Interviewer: The target is a DUF4442 domain-containing protein from Parvularculaceae, possibly just one domain of it.

Target sequence: MDAREMVKASMVNMVPFARELGVELTEVGDGSAAGRLALNDGIKNHIGTMHAGAMFTLGETVSGGASSGTFAEQLMSIRPLAAQATIRYLKIAKGDLTATAKTSDSGDVLRDRLAADGKVMFTVSVAIMDETGEEVAAMSVDWSVKKL

Starting antibody Fv, with heavy (HC) and light (LC) chains each numbered sequentially: VH: QVQLQESGPGLVKPSETLSLTCTVSGGSENSLFIQWGWIRQPPGKGLEWIGSIFVTGTASYNPSLKSRVTISVDTSKNQFSLKMNSMTAADTAVYYCARMAPYIKDSSSPYAYYYIDYWGQGTLVTVSS VL: QSALTQPPSVSGAPGQRVAISCTGSSAKIAAGSAFHWYQQLPRTAPKLLIYGDDERASGVPDRFSGSQSGTSASLVITGLQPEDEADYFCQSEEDRRLIYVFGTGTKVTVL

Designer: Every structure and binding change here is a model's prediction, and none is measured.

Interviewer: The first round is HC p.Pro110Val. What does the proline touch, and what happens?

Designer: It sits in CDR-H3, against Glu24 on a target strand. The variant ranks better and becomes the current lead. Valine keeps Glu24 and also reaches target Thr26. Nearby, HC Ala112 shifts its packing from target Ala9 to Ser10 and gains a backbone hydrogen bond to Asn13. A branched side chain may cover the strand better, and removing the proline ring may let the loop settle.

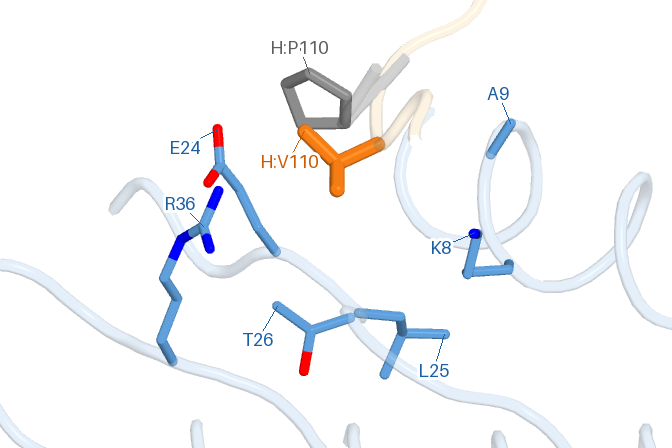
HC p.Pro110Val near target Glu24 and Thr26, with the old side chain gray, the new one orange and target residues blue. Here and below, any dashes link polar atoms that lie close in one sampled model; a bond that most other predictions lack is treated as absent in the text.

Interviewer: What about HC p.Thr58Asn?

Designer: This CDR-H2 threonine hydrogen-bonds to the backbone of target Met14 and rests against Pro16. Predicted binding is about the same, so the current lead stays. Asparagine preserves both interactions, which probably explains the tie. HC Tyr111 picks up contacts with target Ala9 and Arg19, to no evident benefit.

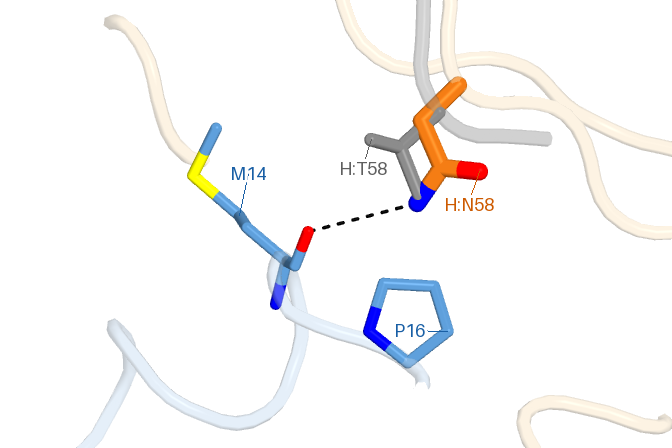
HC p.Thr58Asn beside target Met14 and Pro16.

Interviewer: Next is HC p.Leu32Asn/p.Val110Thr/p.Tyr111Phe.

Designer: Leu32, in CDR-H1, lies against target Met14, Leu75 and Met76. Val110 covers Glu24 and Thr26, while Tyr111 only grazes Ala9, Asn13 and Arg19. The variant is expected to be a weaker binder and is dropped. Thr110 adds a hydrogen bond to target Glu24 and Phe111 meets Asn13, but Asn32 loses Leu75. HC Ala112 also loses its hold on target Ser10 and Asn13. Putting an amide on a hydrophobic patch is a plausible cost, though the changes cannot be separated.

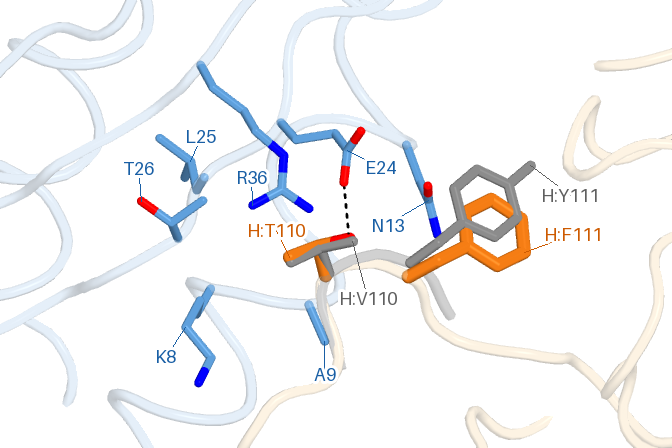
HC p.Val110Thr/p.Tyr111Phe with target Ala9, Asn13, Glu24 and Thr26.

Interviewer: And HC p.Leu32Val alone?

Designer: That shortens the side chain facing target Met14, Leu75 and Met76. It ranks about level with the current lead, which stays. Valine retains Leu75 and Met76 but no longer reaches Met14, and the bond from HC Ala112 to target Asn13 disappears. Hydrophobic contact with the Leu75 and Met76 loop seems enough to hold the ranking.

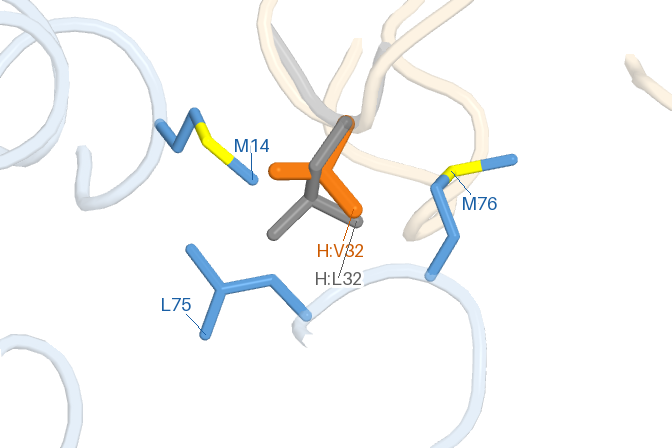
HC p.Leu32Val facing target Met14, Leu75 and Met76.

Interviewer: How does HC p.Tyr111Trp fare?

Designer: The tyrosine only brushes target Ala9, Asn13 and Arg19. The change is expected to neither help nor hurt, and is not kept. Tryptophan makes fuller contact with Asn13 and Arg19, while HC Ala112 loses its bond to Asn13. The larger ring fits, but the gain and loss may cancel.

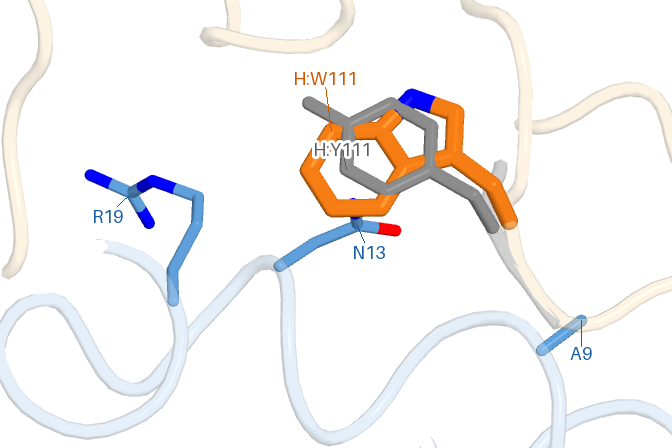
HC p.Tyr111Trp near target Ala9, Asn13 and Arg19.

Interviewer: Now HC p.Val110Leu/p.Ala112Leu.

Designer: Val110 lies on the target strand at Glu24 and Thr26. Ala112 sits against Ser10 on a target helix, and its backbone hydrogen-bonds to Ala9 and Asn13. Predicted binding is far weaker, so the pair is discarded. The model cannot place this variant reliably, leaving no new contacts to read. I suspect that leucine at 112 is too bulky where the backbone approaches the helix so closely, but Leu110 could contribute too.

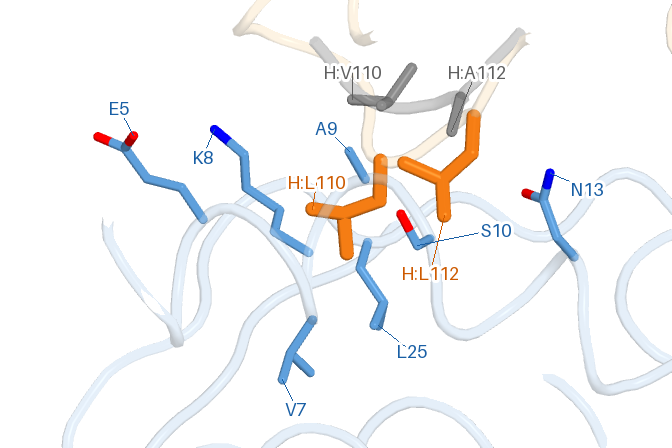
HC p.Val110Leu/p.Ala112Leu laid onto the earlier design's pose, near target Ala9, Ser10, Asn13 and Leu25.

Interviewer: What does HC p.Phe33Glu do?

Designer: Phe33, in CDR-H1, nestles among target Met6, Val7, Ser10, Met14 and Leu75. This variant ranks far worse and is set aside. Again, no trustworthy binding arrangement emerges. The change removes an aromatic ring and puts a charge into mostly hydrophobic surroundings, which likely undoes a main anchor.

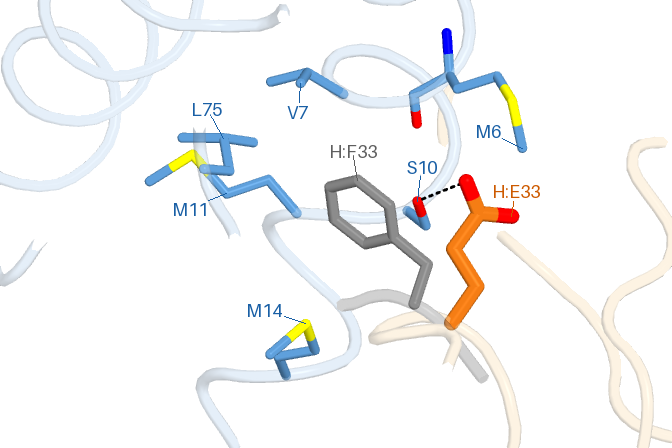
HC p.Phe33Glu among target Met6, Val7, Ser10, Met14 and Leu75.

Interviewer: Then comes HC p.Phe54Tyr/p.Tyr111Ile/p.Tyr114Leu.

Designer: Phe54, in CDR-H2, contacts target Asn13 and Met14. Tyr111 lightly touches Ala9, Asn13 and Arg19, and Tyr114 leans on Asn13. Together the changes are expected to hurt, and the current lead stands. Tyr54 keeps the same partners, but Ile111 only skims Ala9 and Leu114 has no lasting target contact. HC Thr56 also loses target Met14. Removing the CDR-H3 rings may leave Asn13 poorly covered, although no single change can be blamed.

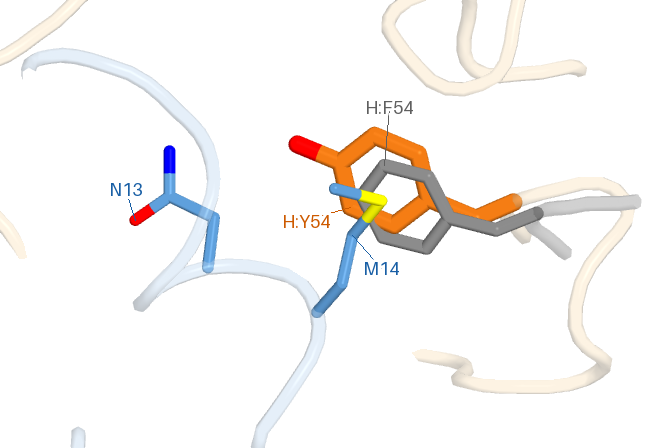
HC p.Phe54Tyr beside target Asn13 and Met14.

Interviewer: What happens with HC p.Leu32Phe/p.Thr58Val/p.Ser60Asn?

Designer: Leu32 touches target Met14, Leu75 and Met76. Thr58 bonds to the Met14 backbone and touches Pro16, while Ser60, also in CDR-H2, has no consistent partner. The variant is expected to be a stronger binder and takes over as the current lead. Phe32 keeps the leucine's contacts and adds target Met11. Val58 gives up the hydrogen bond but stays on Pro16, and Asn60 just reaches Arg19. Fuller coverage of the methionine-rich patch is a reasonable explanation, but the credit belongs to the set.

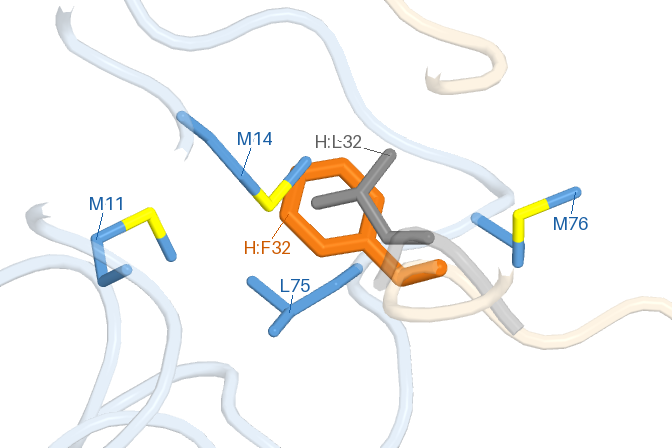
HC p.Leu32Phe with target Met11, Met14, Leu75 and Met76.

Interviewer: And HC p.Ala59Pro?

Designer: This CDR-H2 alanine makes no regular contact with the target. The ranking is essentially unchanged, and alanine stays. Proline makes no contact either. HC Val55 loses target Met76 and HC Val110 loses Glu24, yet the loop appears to tolerate the stiffer residue.

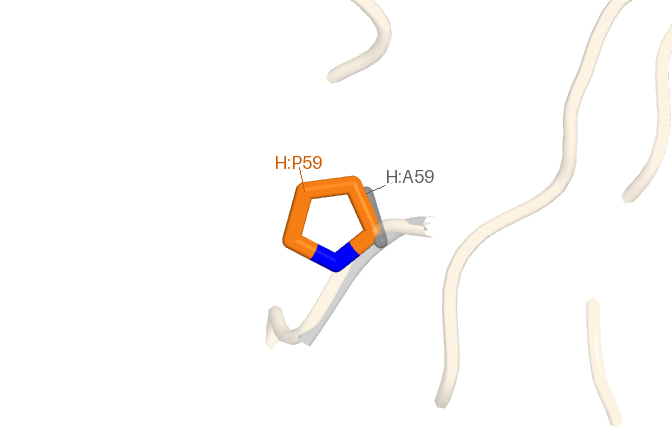
HC p.Ala59Pro, with no target residue close enough to be drawn.

Interviewer: How about HC p.Asn60Tyr?

Designer: Asn60 has only a glancing contact with target Arg19. Predicted binding holds steady, so the current lead remains. Tyrosine hydrogen-bonds to the backbone of target Asn13, and HC Tyr114 gains a bond to Ser10. The contacts do not explain why these bring no improvement.

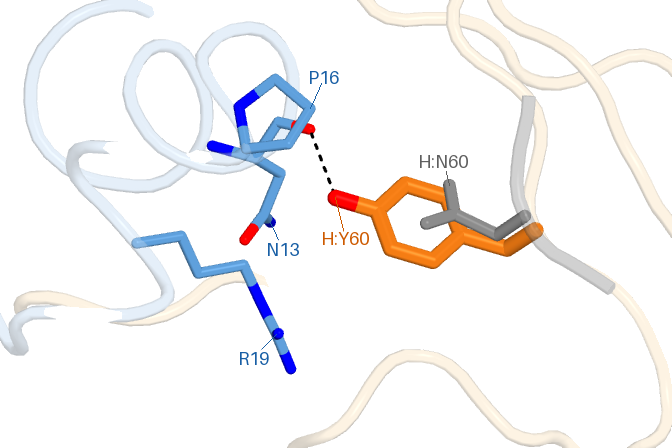
HC p.Asn60Tyr near target Asn13, Pro16 and Arg19.

Interviewer: The next round is HC p.Ile104Ser/p.Ser109Ala.

Designer: Both are in CDR-H3. Ile104 rests on target Met1 and Ala9, and Ser109 grazes Lys8 and Ala9. The pair ranks worse and is not carried forward. Ser104 keeps Met1 but loses Ala9, while Ala109 makes the same faint contacts as before. Lost hydrophobic bulk at 104 seems the likelier cause, though it is not isolated.

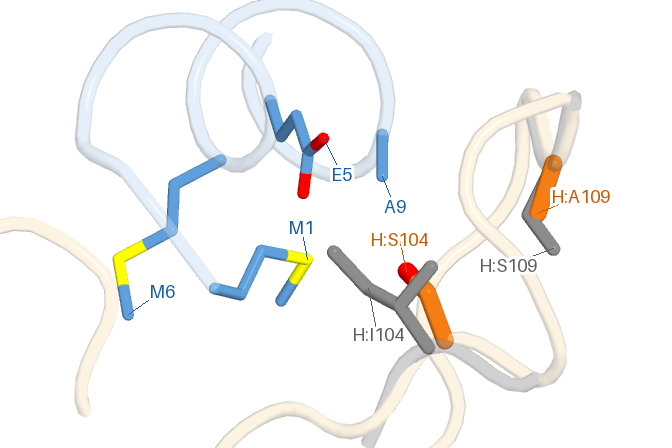
HC p.Ile104Ser/p.Ser109Ala near target Met1, Glu5, Met6 and Ala9.

Interviewer: What about HC p.Met100Leu with LC p.Leu98Gly?

Designer: HC Met100, at the base of CDR-H3, has no stable target contact. LC Leu98, in CDR-L3, presses against target Asn13 and Arg19. Predicted binding is stronger, making this the current lead. HC Leu100 still stays clear of the target, and LC Gly98 hardly meets Arg19. However, HC Tyr111 now lies against Arg19, and the backbone of LC Arg97 hydrogen-bonds to it, while HC Pro102 loses target Met6. Glycine may give its neighbors room around the arginine, though HC Leu100 could also help by reshaping its own loop.

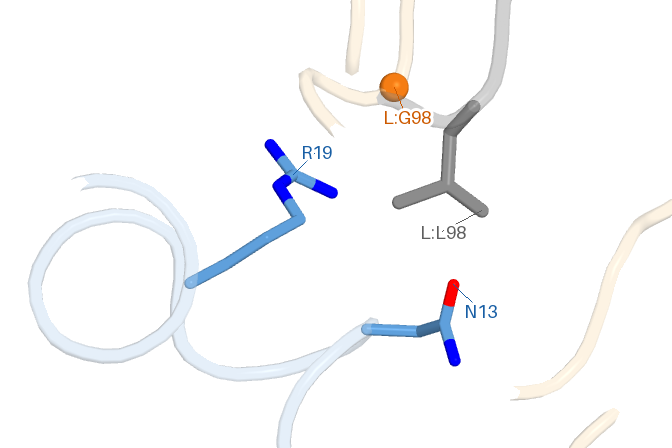
LC p.Leu98Gly beside target Asn13 and Arg19.

Interviewer: And HC p.Val58Gln/p.Ile104Thr/p.Tyr111Asn?

Designer: Val58 touches target Pro16, and Ile104 covers Met1, Met6 and Ala9. Tyr111 now hydrogen-bonds to Asn13 and lies along Arg19. The combination is expected to hurt, so it is dropped. Gln58 keeps Pro16, but Thr104 only brushes Met1 and Ala9, and Asn111 trades its partners for faint contacts elsewhere. LC Arg96 gains contacts with target Leu21 and Gly22 but loses its salt bridge to Glu24. Smaller, polar residues at 104 and 111 probably grip the target less well, although their shares are unknown.

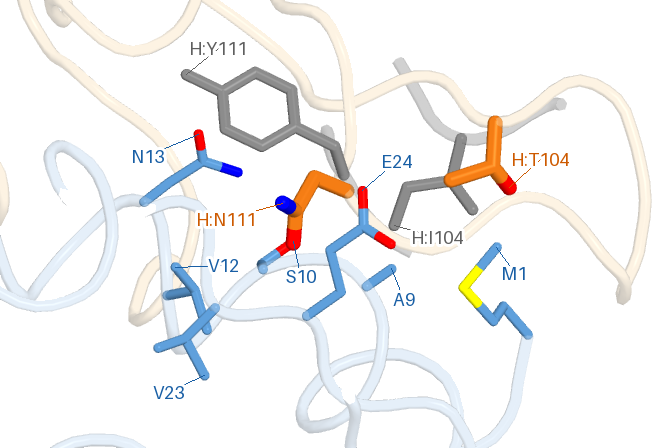
HC p.Ile104Thr/p.Tyr111Asn near target Met1, Ala9, Val12, Asn13 and Glu24.

Interviewer: Which design is best overall?

Designer: The one carrying HC p.Leu32Phe/p.Thr58Val/p.Ser60Asn/p.Met100Leu/p.Pro110Val and LC p.Leu98Gly. It ranks far better than the start, and its interface is predicted with confidence.

Final sequence: VH: QVQLQESGPGLVKPSETLSLTCTVSGGSENSFFIQWGWIRQPPGKGLEWIGSIFVTGVANYNPSLKSRVTISVDTSKNQFSLKMNSMTAADTAVYYCARLAPYIKDSSSVYAYYYIDYWGQGTLVTVSS VL: QSALTQPPSVSGAPGQRVAISCTGSSAKIAAGSAFHWYQQLPRTAPKLLIYGDDERASGVPDRFSGSQSGTSASLVITGLQPEDEADYFCQSEEDRRGIYVFGTGTKVTVL

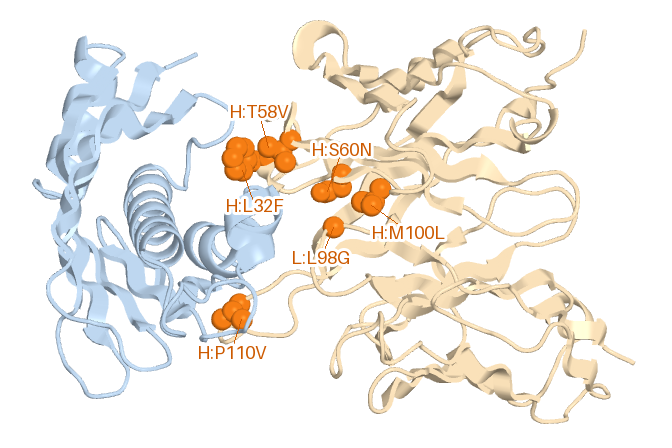
The whole final complex, with the target pale blue, the binder pale orange and side chains that differ from the start shown as orange spheres.

Interviewer: So what does this target want from a binder?

Designer: The predictions favor hydrophobic cover for target Met6, Val7, Met14, Leu75 and Met76. HC Phe33 appears central, supported by Phe54 and a nonpolar residue at 32. In CDR-H3, they favor isoleucine at 104 over target Met1 and Ala9, valine at 110 on the strand, and a small residue at 112 whose backbone can bond to the helix. Designs that rank well keep tyrosine or tryptophan at HC 111, and Tyr114 beside target Asn13.

At the polar edge, the best design pairs LC Arg96 with target Glu24 and LC Arg97 with Glu20. HC Asn60 hydrogen-bonds to target Arg19, with LC Gly98 leaving space nearby. HC positions 58 to 60 tolerate some variety, and extra hydrogen bonds alone do not guarantee a better ranking.

The clearest things to avoid are a negative charge at HC 33 and enlarging HC 110 and 112 together. With less certainty, since these changes come in groups, the predictions also disfavor polar residues at HC 32 or 104 and removing the rings at HC 111 and 114.